The target is a DUF5615 domain-containing protein from the Terrabacteria group, and the sequence used here may be just one domain of it.

Target sequence: MKLLLDEMWPPDIAVQLRRHGHDVDAVAARADFRTQPDPVVWAVAQHEARVIVTENVPDFRQMALEYQSQGRVHAGLIFTNNRRHPRHDRRTAGRLVTALLALLASTAVMTGREHWLD

The site is made mostly of loops. It includes a stretch from Glu7 to Pro10, another from Glu55 to Asp59 that runs into a helix, and a basic loop carrying Arg83, Arg87, His88 and Arg90. The binder is an antibody Fv. Its residues are labelled HC (heavy chain) or LC (light chain) and numbered sequentially along each chain, while unlabelled residues belong to the target.

Starting design: VH: QVQLQQSGAEVKKPGESLKISCKGSGYTFTDNEIGWVRQMPGKGLEWMGIINPYYDLTRYSPSFQGQVTISADKSISTAYMQWSSLKASDTAMYYCARLGSYGDDDDDDDSEDAIDIWGQGTMVTVSS VL: DIQMTQSPSTLSASVGDRVTITCRASQSIDDDLAWYQQKPGKAPKLLIYQASNLHSGVPSRFSGSESGTEFTLTISSLQPDDFATYYCQQYYSMTRTFGQGTKLEIK

Computed backbone of the complex, before any changes:
């Protein structure tokens, strides 16, 4: 499972996950993404077979529905929100690394699915 | 007292650059995200974008992406909005906006991602 | 983007009236909705967050409610100080869209 963290996630989360041997990229760490809209992020994620990790539930869910209506299978979506993982809390980055490592170590299949991160 | 103090009104010509500021005081500046809101004369409120000043992460509304630069200098508790080349259509009031914290375990503000503090606004006038 | 359709655009009422302003979201936004009050020449201020929670220091005559994708701001007994334009804002999506505003005028 390959991940792509959206632009509001600290790039260090991706660094920590890579240190544990996982293929994880961050929109915030890629210069080619810094001014790009969500449809471009979606298209690149599908091309690279990356599961998007995001708080932007409505926009990515809509893109996934459109993809499926064309008979295609997307790479998957992992959702969270500020209530579950508060962005202002300094402990959140470490908790997100822990939660994503647990998911990456599991046998979970994300292809064509959405998953809420606990 | 928590407040956001914005730089003063600006009168500019088309093609000029501009950087306006928003200084936070009375709280730890990096604890909250800062948004920017445009209000064109006689019009409603428009969300422009947001910065997390702790991580230096920005997100723009699609209408404003590539049109402005949002930044912050956390060493002086200040957020910025910048234009490289102003247009007459940039004439508006610009507000900075502090987002409330979404805390469930602490004695945090319960405004829950709504704008709990507004700057006084910076009027930008762009005319020949 | 999620569209917020606010009605009415202008509302005239008398002191003491019960006033209702409505905001409809183009899709589900959970309860991630705020109401702001803006007086002429002033910055907006927060009235209500999470659809129904009254912000600290806001008079109890203000209240918010929701039904599906419809959100309502109510002023139970209009006061002279309530002349303003009112805006809803959704913050369920990362593009935090506002309604177009309701101007409340006293008859």
């Amino acid at each position: 499972m390959k991940l792509l963290l959206d632009e509001m996630w600290p790039p260090d989360i991706a660094v920590q996950l890579r240190r544990h041997g996982h293929d994880v990229d961050a929109v915030a760490a890629r210069a080619d993404f810094r001014t790009q809209p969500d449809p471009v992020v979606w298209a690149v994620a599908q091309h690279e077979a990356r599961v998007i990790v995001t708080e932007n539930v409505p926009d990515f869910r809509q893109m996934a529905l459109e993809y499926q209506s064309q008979g295609r299978v997307h790479a998957g979506l992992i959702f969270t929100n500020n209530r579950r993982h508060p962005r202002h809390d300094r402990r959140t980055a470490g908790r997100l690394v822990t939660a994503l490592l647990a998911l990456l170590a599991s046998t979970a299949v994300m292809t064509g699915r959405e998953h809420w991160l606990d | 007292q928590v407040q956001l103090q914005q730089s003063g009104a600006e009168v500019k010509k088309p093609g000029e650059s501009l950087k306006i500021s928003c200084k936070g005081s009375g709280y730890t500046f990096t604890d909250n995200e800062i948004g920017w809101v445009r209000q064109m004369p006689g019009k409603g409120l428009e969300w422009m974008g947001i910065i997390n000043p702790y991580y230096d992460l920005t997100r723009y509304s699609p209408s404003f992406q590539g049109q402005v630069t949002i930044s912050a200098d956390k060493s002086i508790s200040t957020a910025y909005m910048q234009w490289s080349s102003l247009k007459a259509s940039d004439t508006a009031m610009y507000y900075c906006a502090r987002l409330g914290s979404y805390g469930d375990d602490d004695d945090d503000d319960d405004s829950e991602d709504a704008i709990d503090i507004w700057g006084q606004g910076t009027m930008v006038t762009v005319s020949s | 983007d999620i569209q917020m359709t606010q009605s009415p655009s202008t509302l005239s009422a008398s002191v003491g009236d019960r006033v209702t302003i409505t905001c409809r979201a183009s899709q589900s936004i959970d309860d991630d909705l705020a109401w702001y009050q803006q007086k002429p020449g002033k910055a907006p201020k927060l009235l209500i967050y999470q659809a129904s929670n009254l912000h600290s220091g806001v008079p109890s005559r203000f209240s918010g409610s929701e039904s599906g994708t419809e959100f309502t701001l109510t002023i139970s007994s209009l006061q002279p100080d309530d002349f303003a334009t009112y805006y809803c804002q959704q913050y369920y999506s990362m593009t935090r869209t506002f309604g177009q505003g309701t101007k409340l005028e006293i008859k």

All structures and binding effects described here are computed, and none has been measured. Each trial is compared with the baseline, the best design up to that point.

## Trial 1

HC Glu33→Met/Arg59→Lys/Tyr102→Phe is predicted to be deleterious. HC Met33 still lies against Arg87 but cannot form the glutamate's salt bridge. HC Lys59 keeps the bridges to Glu7 and Asp38, and HC Phe102 stays on Arg83 while adding Pro86 and a backbone hydrogen bond to His88. The lost charge pair is the likeliest cost, though it is not tested alone.

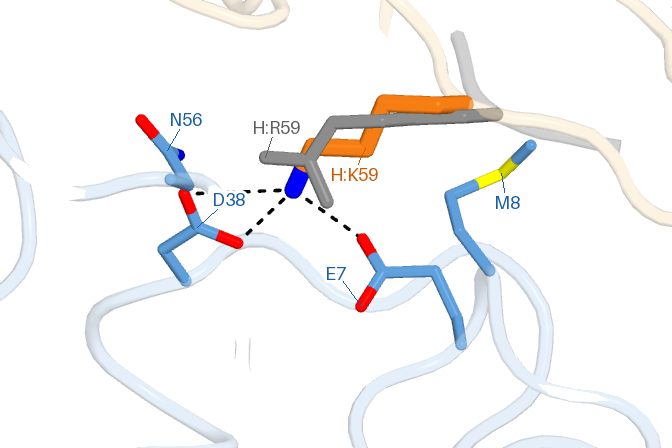
HC Arg59→Lys near Glu7, Met8 and Asp38, with the old side chain in gray, the new one in orange and target residues in blue. Each close-up shows one of several predicted models, with close polar atoms joined by dashes; the description keeps to bonds found in a majority of the models.

## Trial 2

With HC Asn32→His/Thr58→Ile and LC Arg96→Trp, the modelled interaction stays about the same. HC position 32 has no lasting contact in either form, and HC position 58 only grazes Glu7 and Met8. LC Trp96 removes a positive charge near Arg87, and HC Glu112 gains a salt bridge to Arg83, but these bring no net benefit. The baseline is kept.

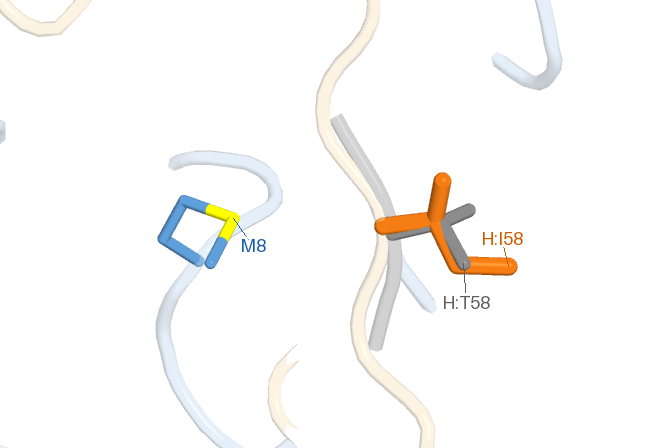
HC Thr58→Ile beside the target's Met8.

## Trial 3

HC Tyr102→Pro/Asp113→Asn with LC Met94→Phe gives a far poorer predicted binder. It cannot be placed reliably on the target, so its contacts are unknown. In the baseline, HC Tyr102 rests on Arg83, HC Asp113 bonds to Asn82 and Arg87, and LC Met94 fits against Met8 and Asn56. Proline may distort CDR-H3, but the lost charge or the rigid phenylalanine could also be responsible.

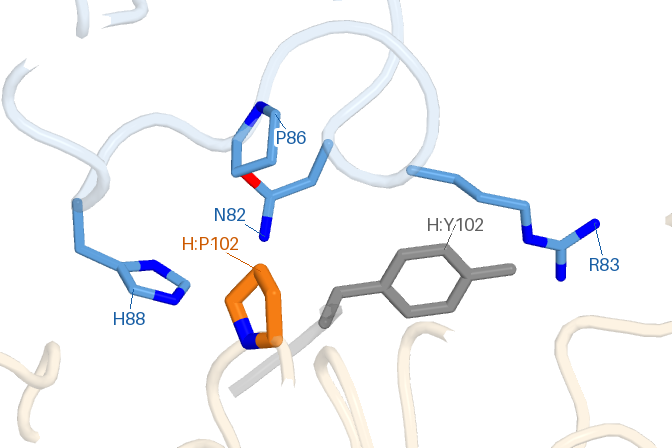
HC Tyr102→Pro with Asn82, Arg83, Pro86 and His88.

## Trial 4

The modelled interaction gets much weaker with HC Thr30→Trp and LC Ser93→Thr. HC Thr30, in CDR-H1, hydrogen-bonds to Arg90 through both backbone and side chain, whereas tryptophan only brushes it. LC Thr93 settles against Pro58 and LC Asp1 gains a backbone hydrogen bond to Asp59, but LC Met94 leaves Asn56. Losing the hold on Arg90 plausibly outweighs the gains.

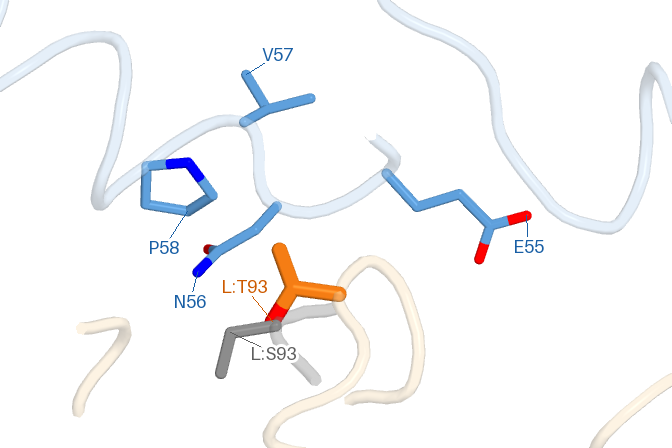
LC Ser93→Thr beside Asn56, Val57 and Pro58.

## Trial 5

HC Thr30→Ser with LC Tyr92→His is predicted to be deleterious. Serine retains a hydroxyl yet also loses the Arg90 hydrogen bonds, which suggests that threonine's branched shape helps position them. LC His92 still meets Pro58, though with a smaller, more polar ring. A salt bridge from HC Glu112 to Arg83 appears without rescuing the design.

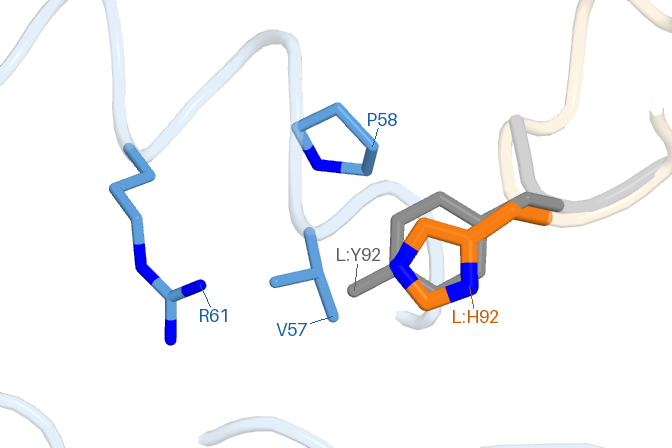
LC Tyr92→His near Val57, Pro58 and Arg61.

## Trial 6

Combining HC Tyr55→Val with LC Met94→Ser makes a much poorer predicted binder, with no trustworthy pose. Both substitutions shrink a packing side chain: in the baseline, HC Tyr55 covers Pro10 and LC Met94 reaches Met8 and Asn56. Reduced cover of this largely nonpolar patch is a reasonable explanation, but the two effects cannot be separated.

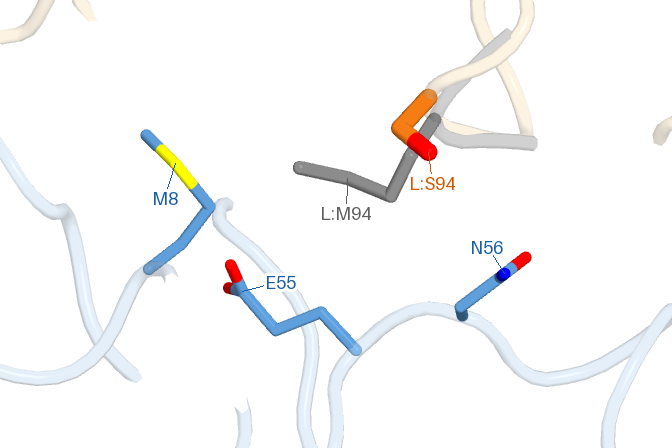
LC Met94→Ser, laid onto the baseline's pose, with Met8, Glu55 and Asn56.

## Trial 7

With HC Tyr54→Trp/Ser101→Arg and LC Tyr92→Trp, the modelled interaction gets stronger. HC Trp54 keeps the packing against Arg90, HC Arg101 adds a hydrogen bond to its contact with His88, and LC Trp92 spreads from Pro58 onto Val57. Elsewhere, HC Asn52 gains a hydrogen bond to the Arg87 backbone, while HC Asp113 loses its bridge to that arginine.

Each larger side chain keeps its predecessor's partner and two add something, so the credit may be shared. All three enter the baseline.

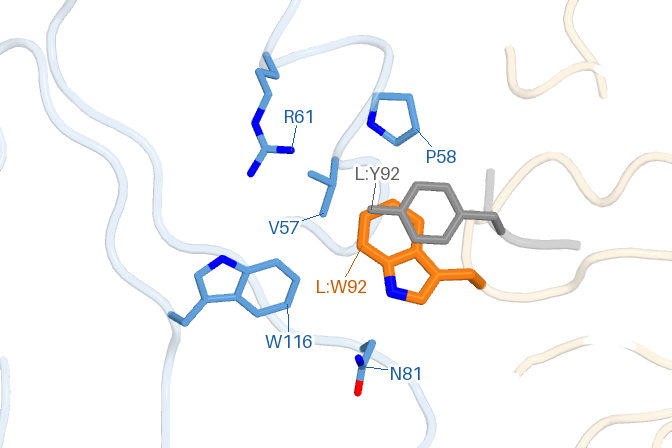
LC Tyr92→Trp among Val57, Pro58, Arg61, Asn81 and Trp116.

## Trial 8

HC Asn52→Trp/Leu57→Met with LC Asp31→Glu is predicted to be strongly deleterious, and the pose is too uncertain to read. In the baseline, HC Asn52 bonds to the Arg87 backbone, HC Leu57 sits on Met8, Trp9 and Pro10, and LC Asp31 pairs with Arg83. A bulky indole replacing a small hydrogen-bonding residue is the obvious suspect, although the milder substitutions may contribute.

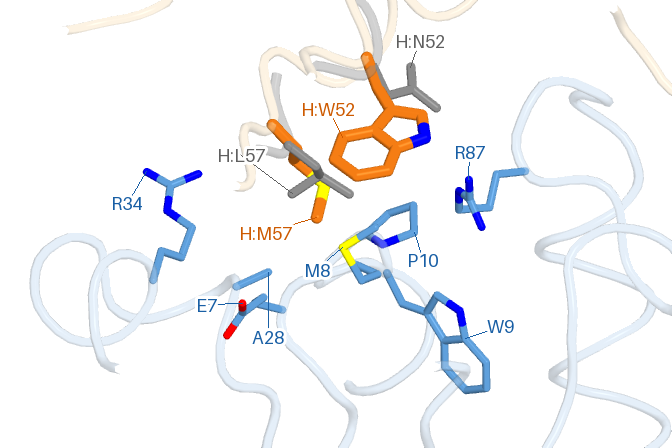
HC Leu57→Met/Asn52→Trp with Met8, Trp9, Pro10 and Arg87.

## Trial 9

HC Tyr55→Trp/Arg59→Gln leaves the modelled interaction far weaker. HC Trp55 still covers Pro10. HC Gln59 remains against Glu7 and Met8 but, being neutral, forfeits the salt bridges to Glu7 and Asp38, and LC Met94 slips off Asn56. This acidic pair probably needs a positive partner, though the tryptophan may carry a cost too.

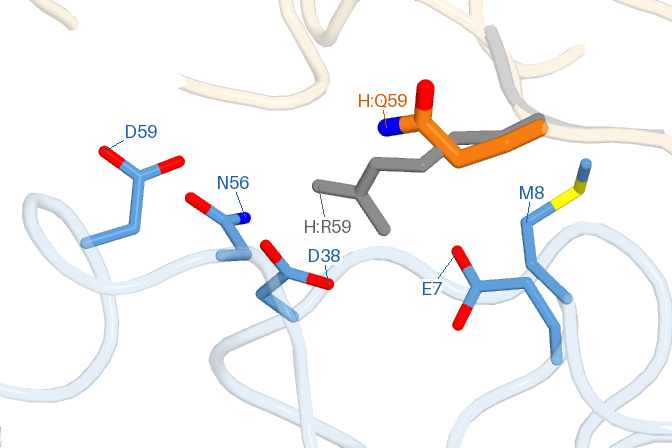
HC Arg59→Gln facing Glu7, Met8, Asp38 and Asp59.

## Trial 10

The design carrying LC Asp30→Glu/Ser93→Lys is a far poorer predicted binder. LC position 30 has no stable contact before or after. LC Lys93, in CDR-L3, trades the serine's contact with Pro58 for Val57 and Trp116. Its charge may be partly buried without a partner, but the contacts do not clearly explain so large a drop.

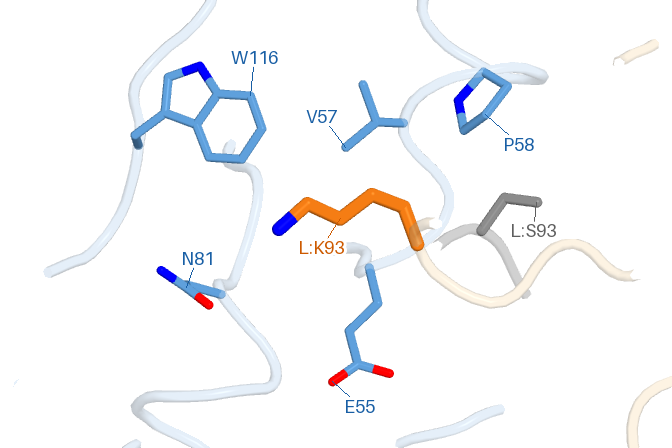
LC Ser93→Lys near Val57, Pro58 and Trp116.

## Trial 11

For HC Tyr102→Glu/Asp113→Leu, the predicted effect is strongly deleterious. HC Tyr102 lies across Asn82, Arg83 and Pro86 in this baseline, with a backbone hydrogen bond to His88, whereas glutamate just skims Pro86 and His88. HC Leu113 touches Asn82 but loses the aspartate's hydrogen bond. New packing of LC Gln50 on Arg83 does not compensate. Basic as this loop is, an acid appears to be a poor replacement for the ring.

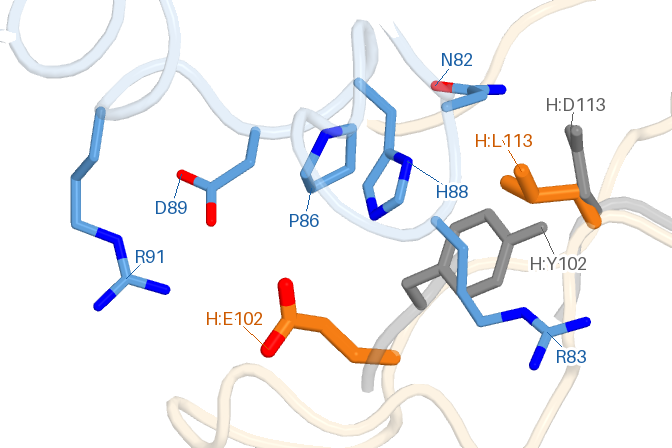
HC Tyr102→Glu/Asp113→Leu beside Asn82, Arg83, Pro86 and His88.

## Trial 12

LC Gln50→Arg/Ser93→Arg is predicted to be beneficial. LC Arg93 reaches past the serine's Pro58 contact to Val57, Asn81 and Trp116, hydrogen-bonds to the Thr80 backbone and forms a salt bridge with Asp118. LC Arg50 packs against Arg83 despite their like charges, where glutamine hardly reached it. LC Thr95 now meets Pro58, and HC Asp113 regains its bridge to Arg87.

The guanidinium of LC Arg93 finds polar partners that lysine did not, which may explain the contrast with trial 10, although the accompanying substitutions differ. Both arginines join the baseline.

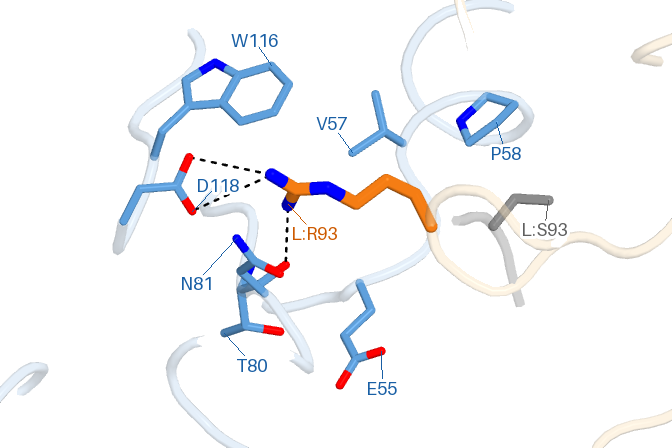
LC Ser93→Arg with Val57, Thr80, Asn81, Trp116 and Asp118.

## Trial 13

The modelled interaction gets weaker with HC Tyr55→Trp and LC Asp32→Glu/Arg93→Gln. LC Gln93 falls back to Pro58, giving up all of the arginine's contacts, and LC Glu32 loses the aspartate's bridge to Arg83 despite having the same charge. The HC Asp113 bridge and some neighbouring CDR-L3 packing also go. HC Trp55 extends from Pro10 to Arg87 and Thr92, but the added surface seemingly cannot offset these losses.

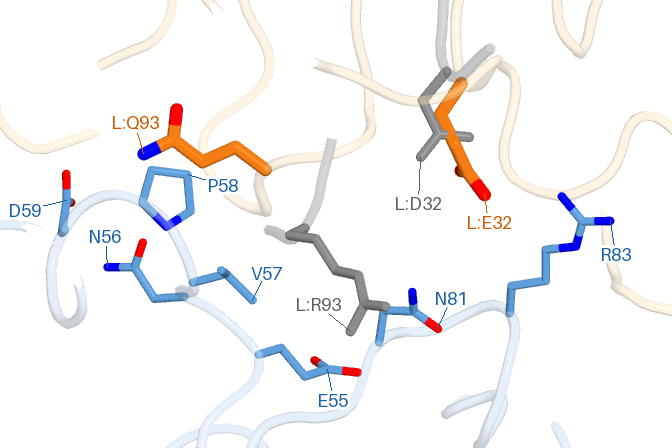
LC Arg93→Gln/Asp32→Glu with Val57, Pro58, Asn81 and Arg83.

## Trial 14

HC Tyr55→Ser/Arg101→His yields a much poorer predicted binder. HC Ser55 no longer reaches Pro10, and HC His101 touches His88 without the arginine's hydrogen bond. LC Arg93 also loses Asp118, and LC Met94 loses a contact with Arg87. Together with trial 6, this suggests that Pro10 needs a sizeable partner, though neither trial isolates it.

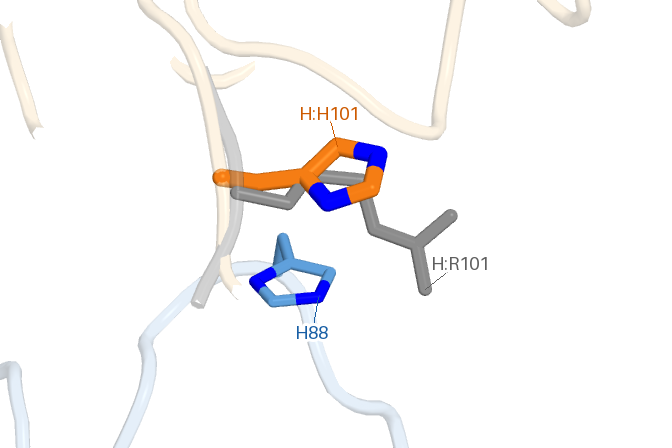
HC Arg101→His next to the target's His88.

## Trial 15

With HC Ser111→Gly and LC His55→Tyr, the modelled interaction gets stronger. Neither position, in CDR-H3 and CDR-L2 respectively, holds a contact with the target before or after, so the contacts do not explain the gain. An indirect effect on loop shape is possible. Both substitutions are kept.

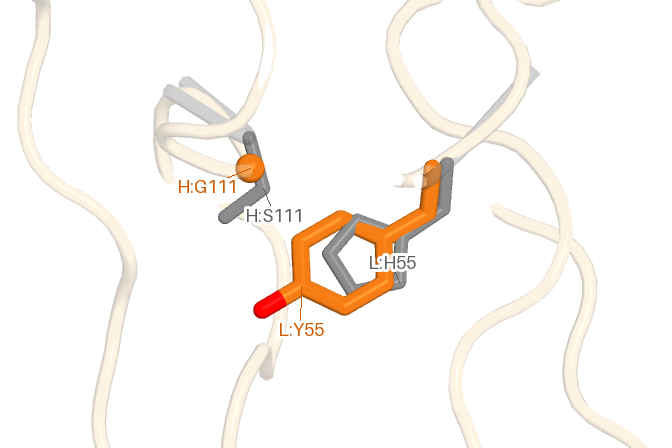
HC Ser111→Gly and LC His55→Tyr, with no target residue close enough to be drawn.

## The resulting design

The best design is that of trial 15, a far better predicted binder than the start, with a confidently modelled interface. It carries HC Tyr54→Trp/Ser101→Arg/Ser111→Gly and LC Gln50→Arg/His55→Tyr/Tyr92→Trp/Ser93→Arg.

Final design: VH: QVQLQQSGAEVKKPGESLKISCKGSGYTFTDNEIGWVRQMPGKGLEWMGIINPWYDLTRYSPSFQGQVTISADKSISTAYMQWSSLKASDTAMYYCARLGRYGDDDDDDDGEDAIDIWGQGTMVTVSS VL: DIQMTQSPSTLSASVGDRVTITCRASQSIDDDLAWYQQKPGKAPKLLIYRASNLYSGVPSRFSGSESGTEFTLTISSLQPDDFATYYCQQYWRMTRTFGQGTKLEIK

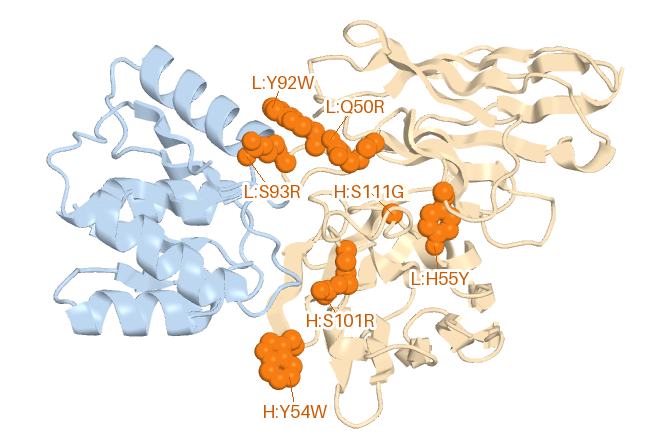
The whole final complex, with the target in pale blue, the binder in pale orange and side chains that differ from the start as orange spheres.

## What the target wants

Every trial combines substitutions, so the preferences at single positions are inferences. On the basic loop, the predictions favor a mix of polar bonds and aromatic packing. HC Thr30, Asp31 and Trp54 surround Arg90, HC Glu33 and Asn52 hold Arg87, and HC Asp113 bonds to Asn82. HC Tyr102 lies on Asn82 and Arg83, and HC Arg101 bonds to His88.

Around Met8 and Pro10, they favor the packing of HC Tyr55, HC Leu57 and LC Met94, with a positive HC Arg59 facing Glu7, Asp38 and Asp59. Val57 and Pro58 suit a broad ring such as LC Trp92. Beside it, LC Arg93 reaches Trp116 and the Thr80 backbone. Its bridge to Asp118 is absent from the final model, so that bond seems dispensable.

The predictions argue against shrinking the side chains over Met8 and Pro10, removing the charge at HC positions 33 or 59, or disturbing the hydrogen bonds to Arg90. Apparently conservative swaps also call for caution: HC Thr30→Ser and LC Asp32→Glu each lose the original bonds, and lysine does not reproduce arginine's hydrogen bonding at LC position 93.